Shaping a nanobody against a DUF2283 domain-containing protein

How does a binder grip a surface where greasy side chains lie among acids, hydroxyls and exposed backbone? It must cover the nonpolar groups while offering partners to the polar ones it takes out of water. That is the problem posed by this site on a DUF2283 domain-containing protein from Pseudomonadota. All structures and binding effects here are computed, not measured.

Target sequence: MNNKNTMKVVIVSDIGYEKLIAEIYYDDAFIGLIQQEEGKNNLKVEFSNSNTPISLESLQEALQVAKGKLLQQHRDS

Starting nanobody: QVQLVESGGGLVQAGGSLRLSCAASGSIPLIHSTGWYRQAPGKQRELVATIPRGGITKYADSVKGRFTISRDNAKNTVYLQMNSLKPEDTAVYYCRHRTHTDDELYDYWGQGTQVTVSS

The two are predicted to dock like this:
Amino acid sequence: MNNKNTMKVVIVSDIGYEKLIAEIYYDDAFIGLIQQEEGKNNLKVEFSNSNTPISLESLQEALQVAKGKLLQQHRDS
Amino acid sequence: QVQLVESGGGLVQAGGSLRLSCAASGSIPLIHSTGWYRQAPGKQRELVATIPRGGITKYADSVKGRFTISRDNAKNTVYLQMNSLKPEDTAVYYCRHRTHTDDELYDYWGQGTQVTVSS
């Protein structure tokens, strides 16, 4: 069964970042974000400090979706 | 017409503590993130701490370990707990709420509250 719980990726402008970030939520819990403060060729992941486990497959999918959405926001600037 | 109101500033001895509060005077749409800024005389305003709706809190290096940003959703209020205060922390402190509705991004600012740390 594919992700039976809600995985949500939101592209947001956050005061703590100069560039857009992709926030990742799993069952409404923040699990991490992708930021591009060092450019689109050096994306960085920041994880929640939660100890709640997430399945490997769910995390891999979330990261790919978040990266894809974030790069679609960036074109030539 | 919405205005942010900071409170909790004042005069304190070095090593002391203050707790700043940031509350809205009216209804604000979905708040995505809140930042505390400070500005000392003759200096540029600097970001001190941020708290996102669901993300990660961040702090300026100069206050890390001494300041803590937090939110009380029941009171719709954001706080800045400032411990181990130094004379260098003397500034006007401002809060900023950022909202995001559809494709629009708005920031709301408070008028500021003075913090003075005597040696």
């Amino acid at each position: 069964m594919n992700n039976k719980n809600t995985m949500k990726v939101v592209i947001v402008s956050d005061i703590g970042y100069e560039k857009l970030i992709a926030e990742i939520y799993y069952d409404d819990a923040f699990i991490g974000l992708i930021q591009q403060e060092e450019g689109k060729n050096n994306l960085k992941v920041e994880f929640s400090n939660s100890n709640t486990p997430i399945s490997l497959e769910s995390l891999q999918e979330a990261l790919q979706v978040a990266k894809g959405k974030l790069l679609q926001q960036h074109r030539d600037s | 017409q919405v205005q942010l109101v900071e409170s909790g500033g004042g005069l304190v001895q070095a090593g002391g503590s203050l707790r700043l509060s940031c509350a809205a005077s009216g209804s604000i749409p979905l708040i995505h993130s809140t930042g505390w800024y400070r500005q000392a005389p003759g200096k540029q305003r600097e970001l001190v701490a941020t708290i996102p709706r669901g993300g990660i809190t961040k702090y300026a290096d100069s206050v890390k370990g001494r300041f803590t940003i937090s939110r009380d959703n029941a009171k719709n209020t954001v706080y800045l707990q400032m411990n181990s205060l130094k004379p260098e922390d003397t500034a006007v402190y401002y809060c900023r709420h950022r909202t995001h509705t559809d494709d629009e991004l708005y920031d709301y600012w408070g008028q500021g509250t003075q913090v003075t740390v005597s040696s």

Numbering runs sequentially along each chain, not by an antibody scheme. Mutations are always in the binder, and each candidate is compared with the baseline, the best design so far.

How does T34S+L105I look for binding, given that T34 in CDR1 only grazes target I15, and L105 in CDR3 only grazes target S13? Promising: predicted binding improves, and both mutations are kept. I105 now packs against target S13. Binder K58 gains a hydrogen bond to target Y17 but leaves target G16, while binder L47 leaves target I15. Isoleucine's shape may fit better, but this pair cannot show which mutation matters.

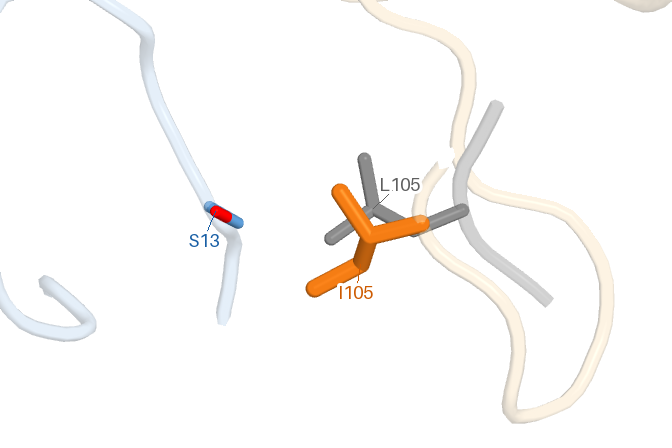
L105I, with the old side chain gray, the new one orange and target S13 blue. Each close-up shows one of several predicted models, with close polar atoms joined by dashes; the description keeps to bonds found in a majority of the models.

R98 in CDR3 hydrogen-bonds to target S13 and lies against target S13 and I15; does R98K gain or lose affinity? It loses predicted affinity and is dropped. Lysine makes the same contacts, so they do not explain the loss.

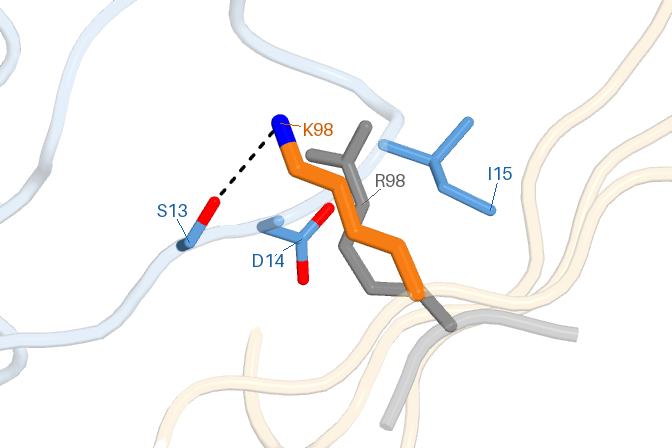
R98K beside target S13, D14 and I15.

G55 in CDR2 scarcely reaches target E23, Y25 and F30; does G55D bind less or more avidly than the baseline? More avidly, by prediction, and it is carried forward. Aspartate rests against target F30, S48 and N49, hydrogen-bonding to the last two. Adding a polar side chain probably helps engage this polar loop.

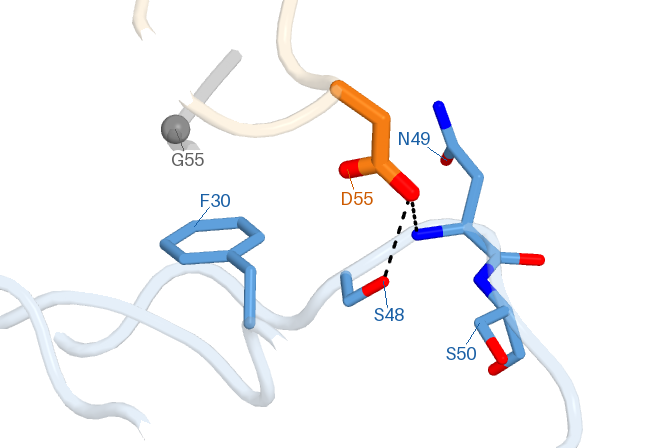
G55D, with the old binder laid onto the new pose, near target F30, S48 and N49.

How does P52N look, replacing a CDR2 proline that just brushes target D14 and E23? Favorable: computed binding improves, and N52 joins the baseline. It hydrogen-bonds to target D14, plausibly because an amide can donate to an acid where proline cannot. Binder H32 and R53 also gain hydrogen bonds, to target E23 and Y25 respectively, although binder D55 lets go of target F30 and S48.

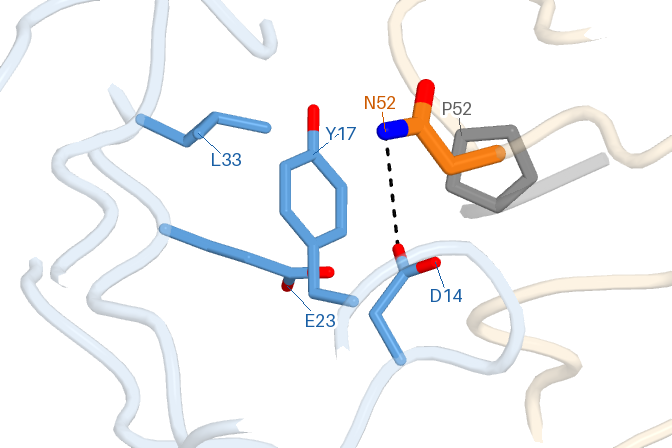
P52N among target D14, Y17, E23 and L33.

Does I56T gain or lose affinity, when I56 in CDR2 sits against target L33 and E46? It loses affinity in the model, so isoleucine stays. Threonine hydrogen-bonds to target E46, but that apparently fails to repay the lost packing.

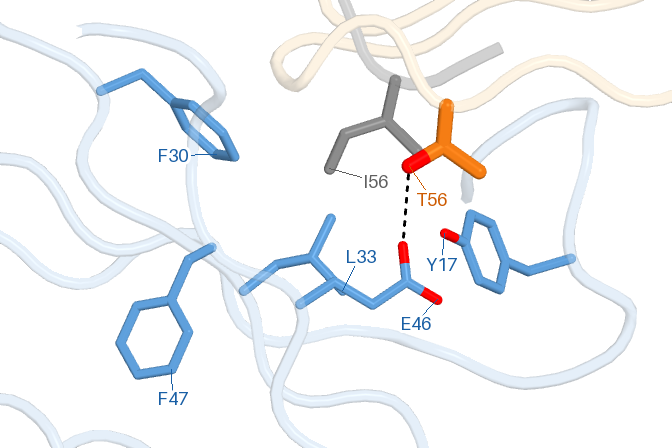
I56T near target F30, L33 and E46.

S33 in CDR1 nestles against target D14 and I15 and hydrogen-bonds to the latter's backbone; is S33M a less or more avid binder? Far less avid, by prediction, and it is rejected. No reliable bound structure emerges, suggesting that methionine is too long for this spot.

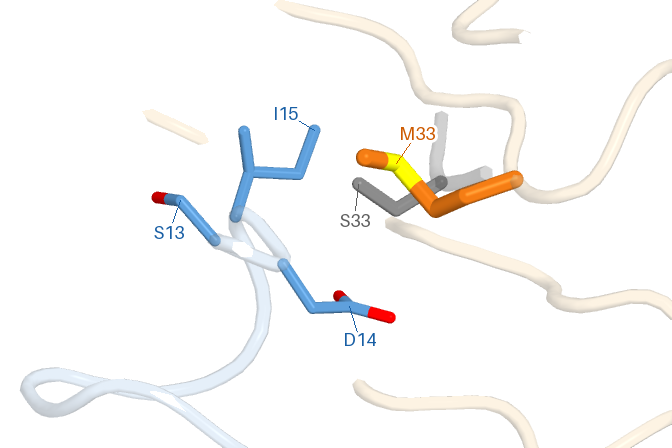
S33M with target S13, D14 and I15.

How does S33V look, putting valine where that same serine meets the target backbone? Poor: predicted binding deteriorates, and serine remains. Valine still touches target D14 and I15 but has no hydroxyl for the hydrogen bond, the likely cost. Binder K58 trades its bond to the target G16 backbone for a salt bridge with target E46, and binder R98 gains a bond to the target S13 backbone.

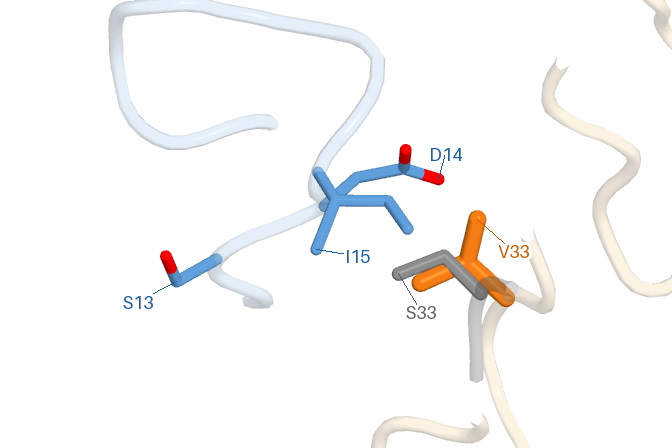
S33V beside target S13, D14 and I15.

Is affinity gained or lost with I56V, which shortens the side chain resting on target L33 and E46? Modelled affinity falls, and the baseline stands. Valine hardly reaches either residue, so isoleucine's extra carbon seems necessary to span the gap.

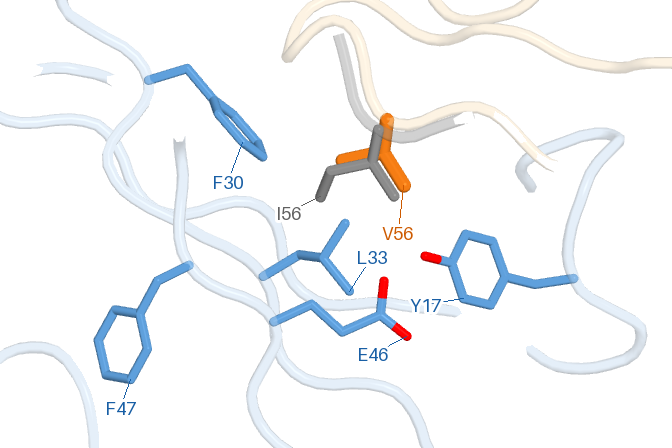
I56V among target Y17, F30, L33 and E46.

Does S33F, swapping the serine against target D14 and I15 for an aromatic ring, bind less or more avidly? Much less avidly, the prediction says, and it is discarded. The complex cannot be modelled with confidence; crowding by the ring is a plausible cause.

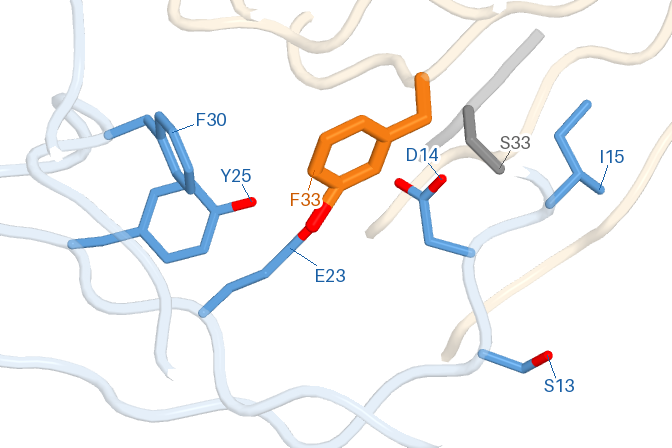
S33F near target D14, I15, E23 and Y25.

How does R98T look, given that the baseline arginine hydrogen-bonds to target S13 and leans on target I15? Unfavorable: computed binding weakens, so arginine is retained. Threonine keeps the packing but loses the hydrogen bond, probably for lack of reach.

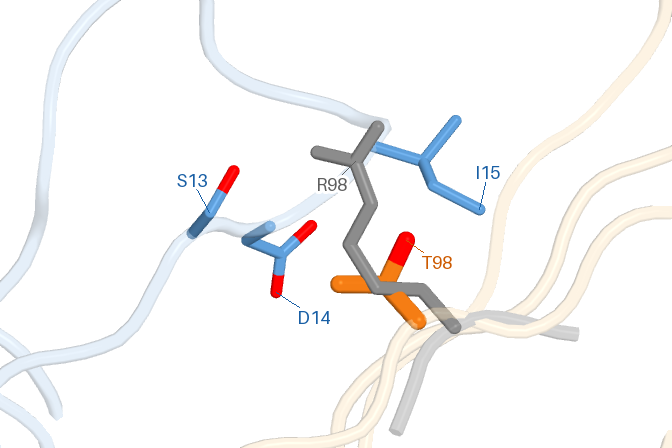
R98T with target S13, D14 and I15.

R53 in CDR2 both lies against and hydrogen-bonds to target Y25; does R53V gain or lose affinity? Neither: predicted affinity is about the same, and R53 stays. Valine settles against target F30 instead, while binder R98 gains a hydrogen bond to the target S13 backbone. These contacts may offset the lost ones.

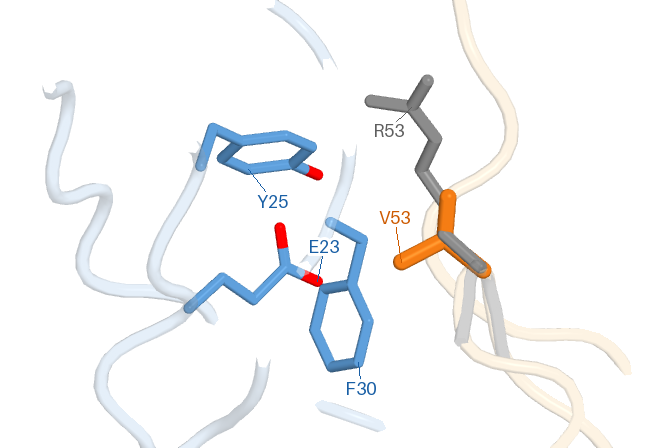
R53V beside target E23, Y25 and F30.

Does N52R, replacing the amide bonded to target D14, bind less or more avidly? Less avidly in the model, so asparagine remains. Arginine forms salt bridges with target D14 and E23 and touches target F30 and L33, and binder G54 and R98 gain hydrogen bonds to target backbone. However, binder H32 loses its hold on target V12 and E23. Displacing that neighbor may cost more than the new charge pairs earn.

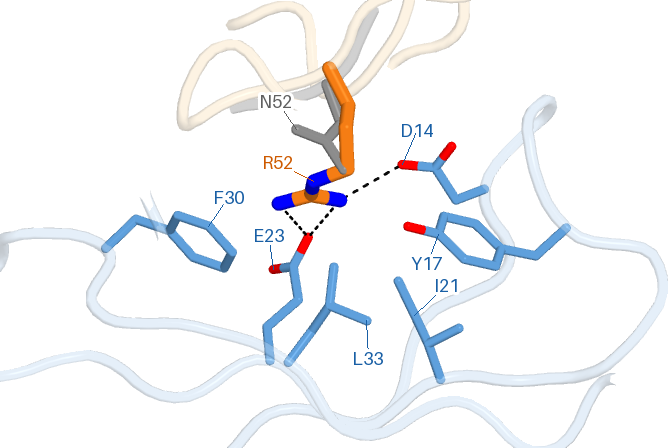
N52R among target D14, E23, F30 and L33.

How does G35P look, at a CDR1 glycine that only skims target I15? Very poor: predicted binding deteriorates sharply, and the candidate is dropped. There is no trustworthy bound arrangement to inspect. Proline restricts the backbone and removes its amide hydrogen, which may distort the nanobody itself.

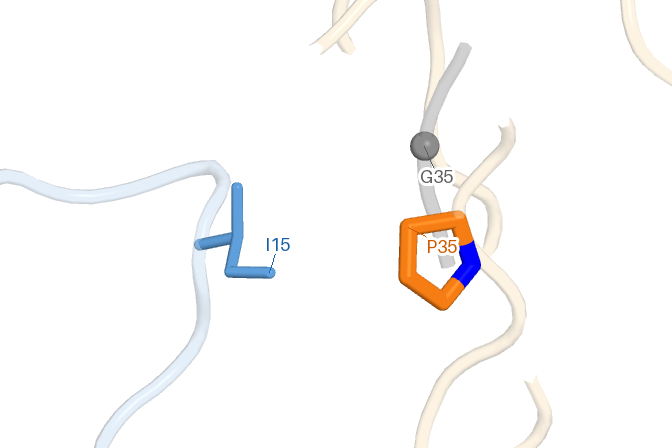
G35P next to target I15.

I105 rests against target S13; is affinity gained or lost when I105L restores the original leucine? Neither: computed affinity is roughly unchanged, and I105 stays. Leucine makes only glancing contact, so this packing appears to matter little in the present baseline.

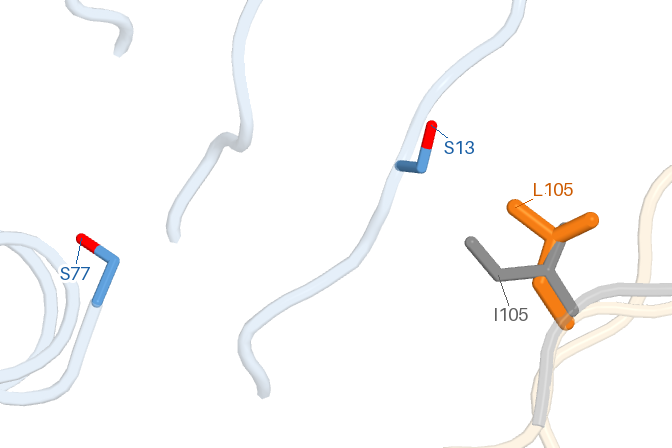
I105L with target S13 and S77.

S33 holds target D14 and I15, while K58 in CDR2 covers target G16 and Y17 and bonds to the glycine's backbone; does S33L+K58R bind less or more avidly? Far less avidly, by prediction, and neither mutation is kept. No dependable pose results. The other replacements of S33 make leucine the likelier cause, but K58R is not tested alone.

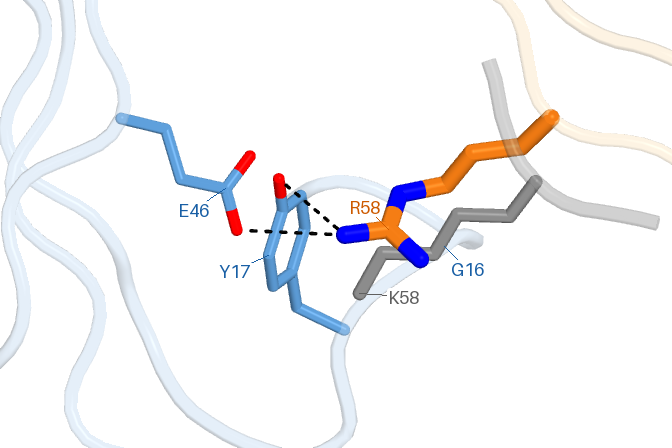
K58R beside target G16, Y17 and E46.

How does H100L look, when H100 in CDR3 lies on target V12 and hydrogen-bonds to the target S13 backbone? Poor: modelled binding declines, and histidine is retained. Leucine merely brushes target I11 and V12, and binder H32 loses contact with target E23. Histidine probably suits this spot because its ring can pack and hydrogen-bond at once.

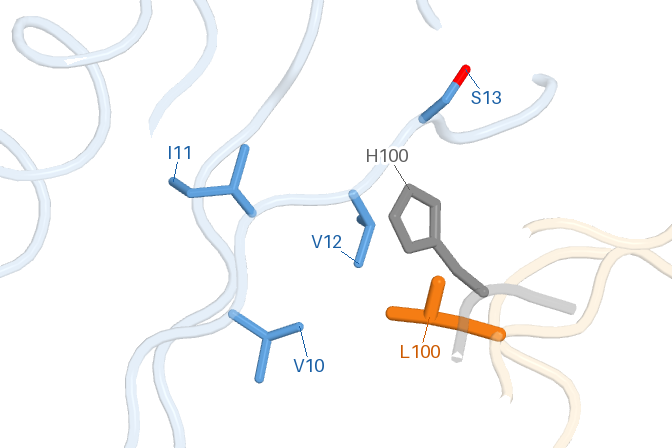
H100L near target I11, V12 and S13.

Which design comes out best? The one carrying T34S+P52N+G55D+L105I, which is predicted to bind far better than the start, with a confidently modelled interface.

Final sequence: QVQLVESGGGLVQAGGSLRLSCAASGSIPLIHSSGWYRQAPGKQRELVATINRGDITKYADSVKGRFTISRDNAKNTVYLQMNSLKPEDTAVYYCRHRTHTDDEIYDYWGQGTQVTVSS

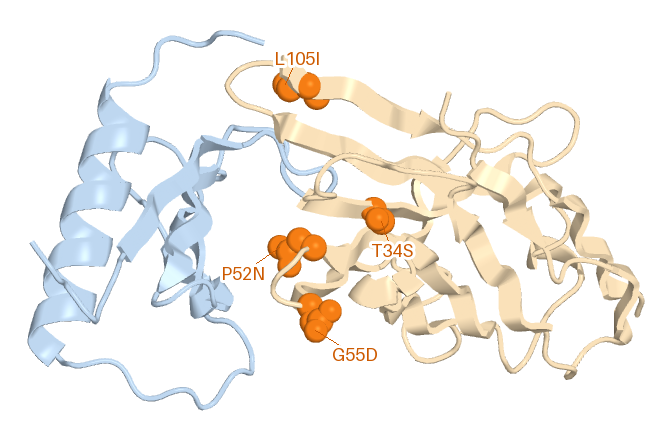
The whole final complex, with the target pale blue, the binder pale orange and side chains that differ from the start as orange spheres.

What, then, does this target want? The predictions favor a close fit around its loop from S13 to Y17. Binder S33, T50, R96 and R98 surround target I15, with binder K58 alongside at target G16 and Y17. The preferred binder side chains are a small hydroxyl at 33, arginine at 98 and histidine at 100, each supplying a hydrogen bond. Target acids D14 and E23 are well served by the compact donors N52 and H32 on the binder, and target L33 by a full-length isoleucine at binder position 56. Aspartate is favored over glycine at 55, although its contacts shift, while 53 and 105 tolerate the alternatives tried.

The predictions argue against bulky or nonpolar residues at binder position 33, proline at 35, shorter side chains at 56 or 98, leucine at 100, and an arginine at 52 whose salt bridges come with the loss of a neighbor's contacts.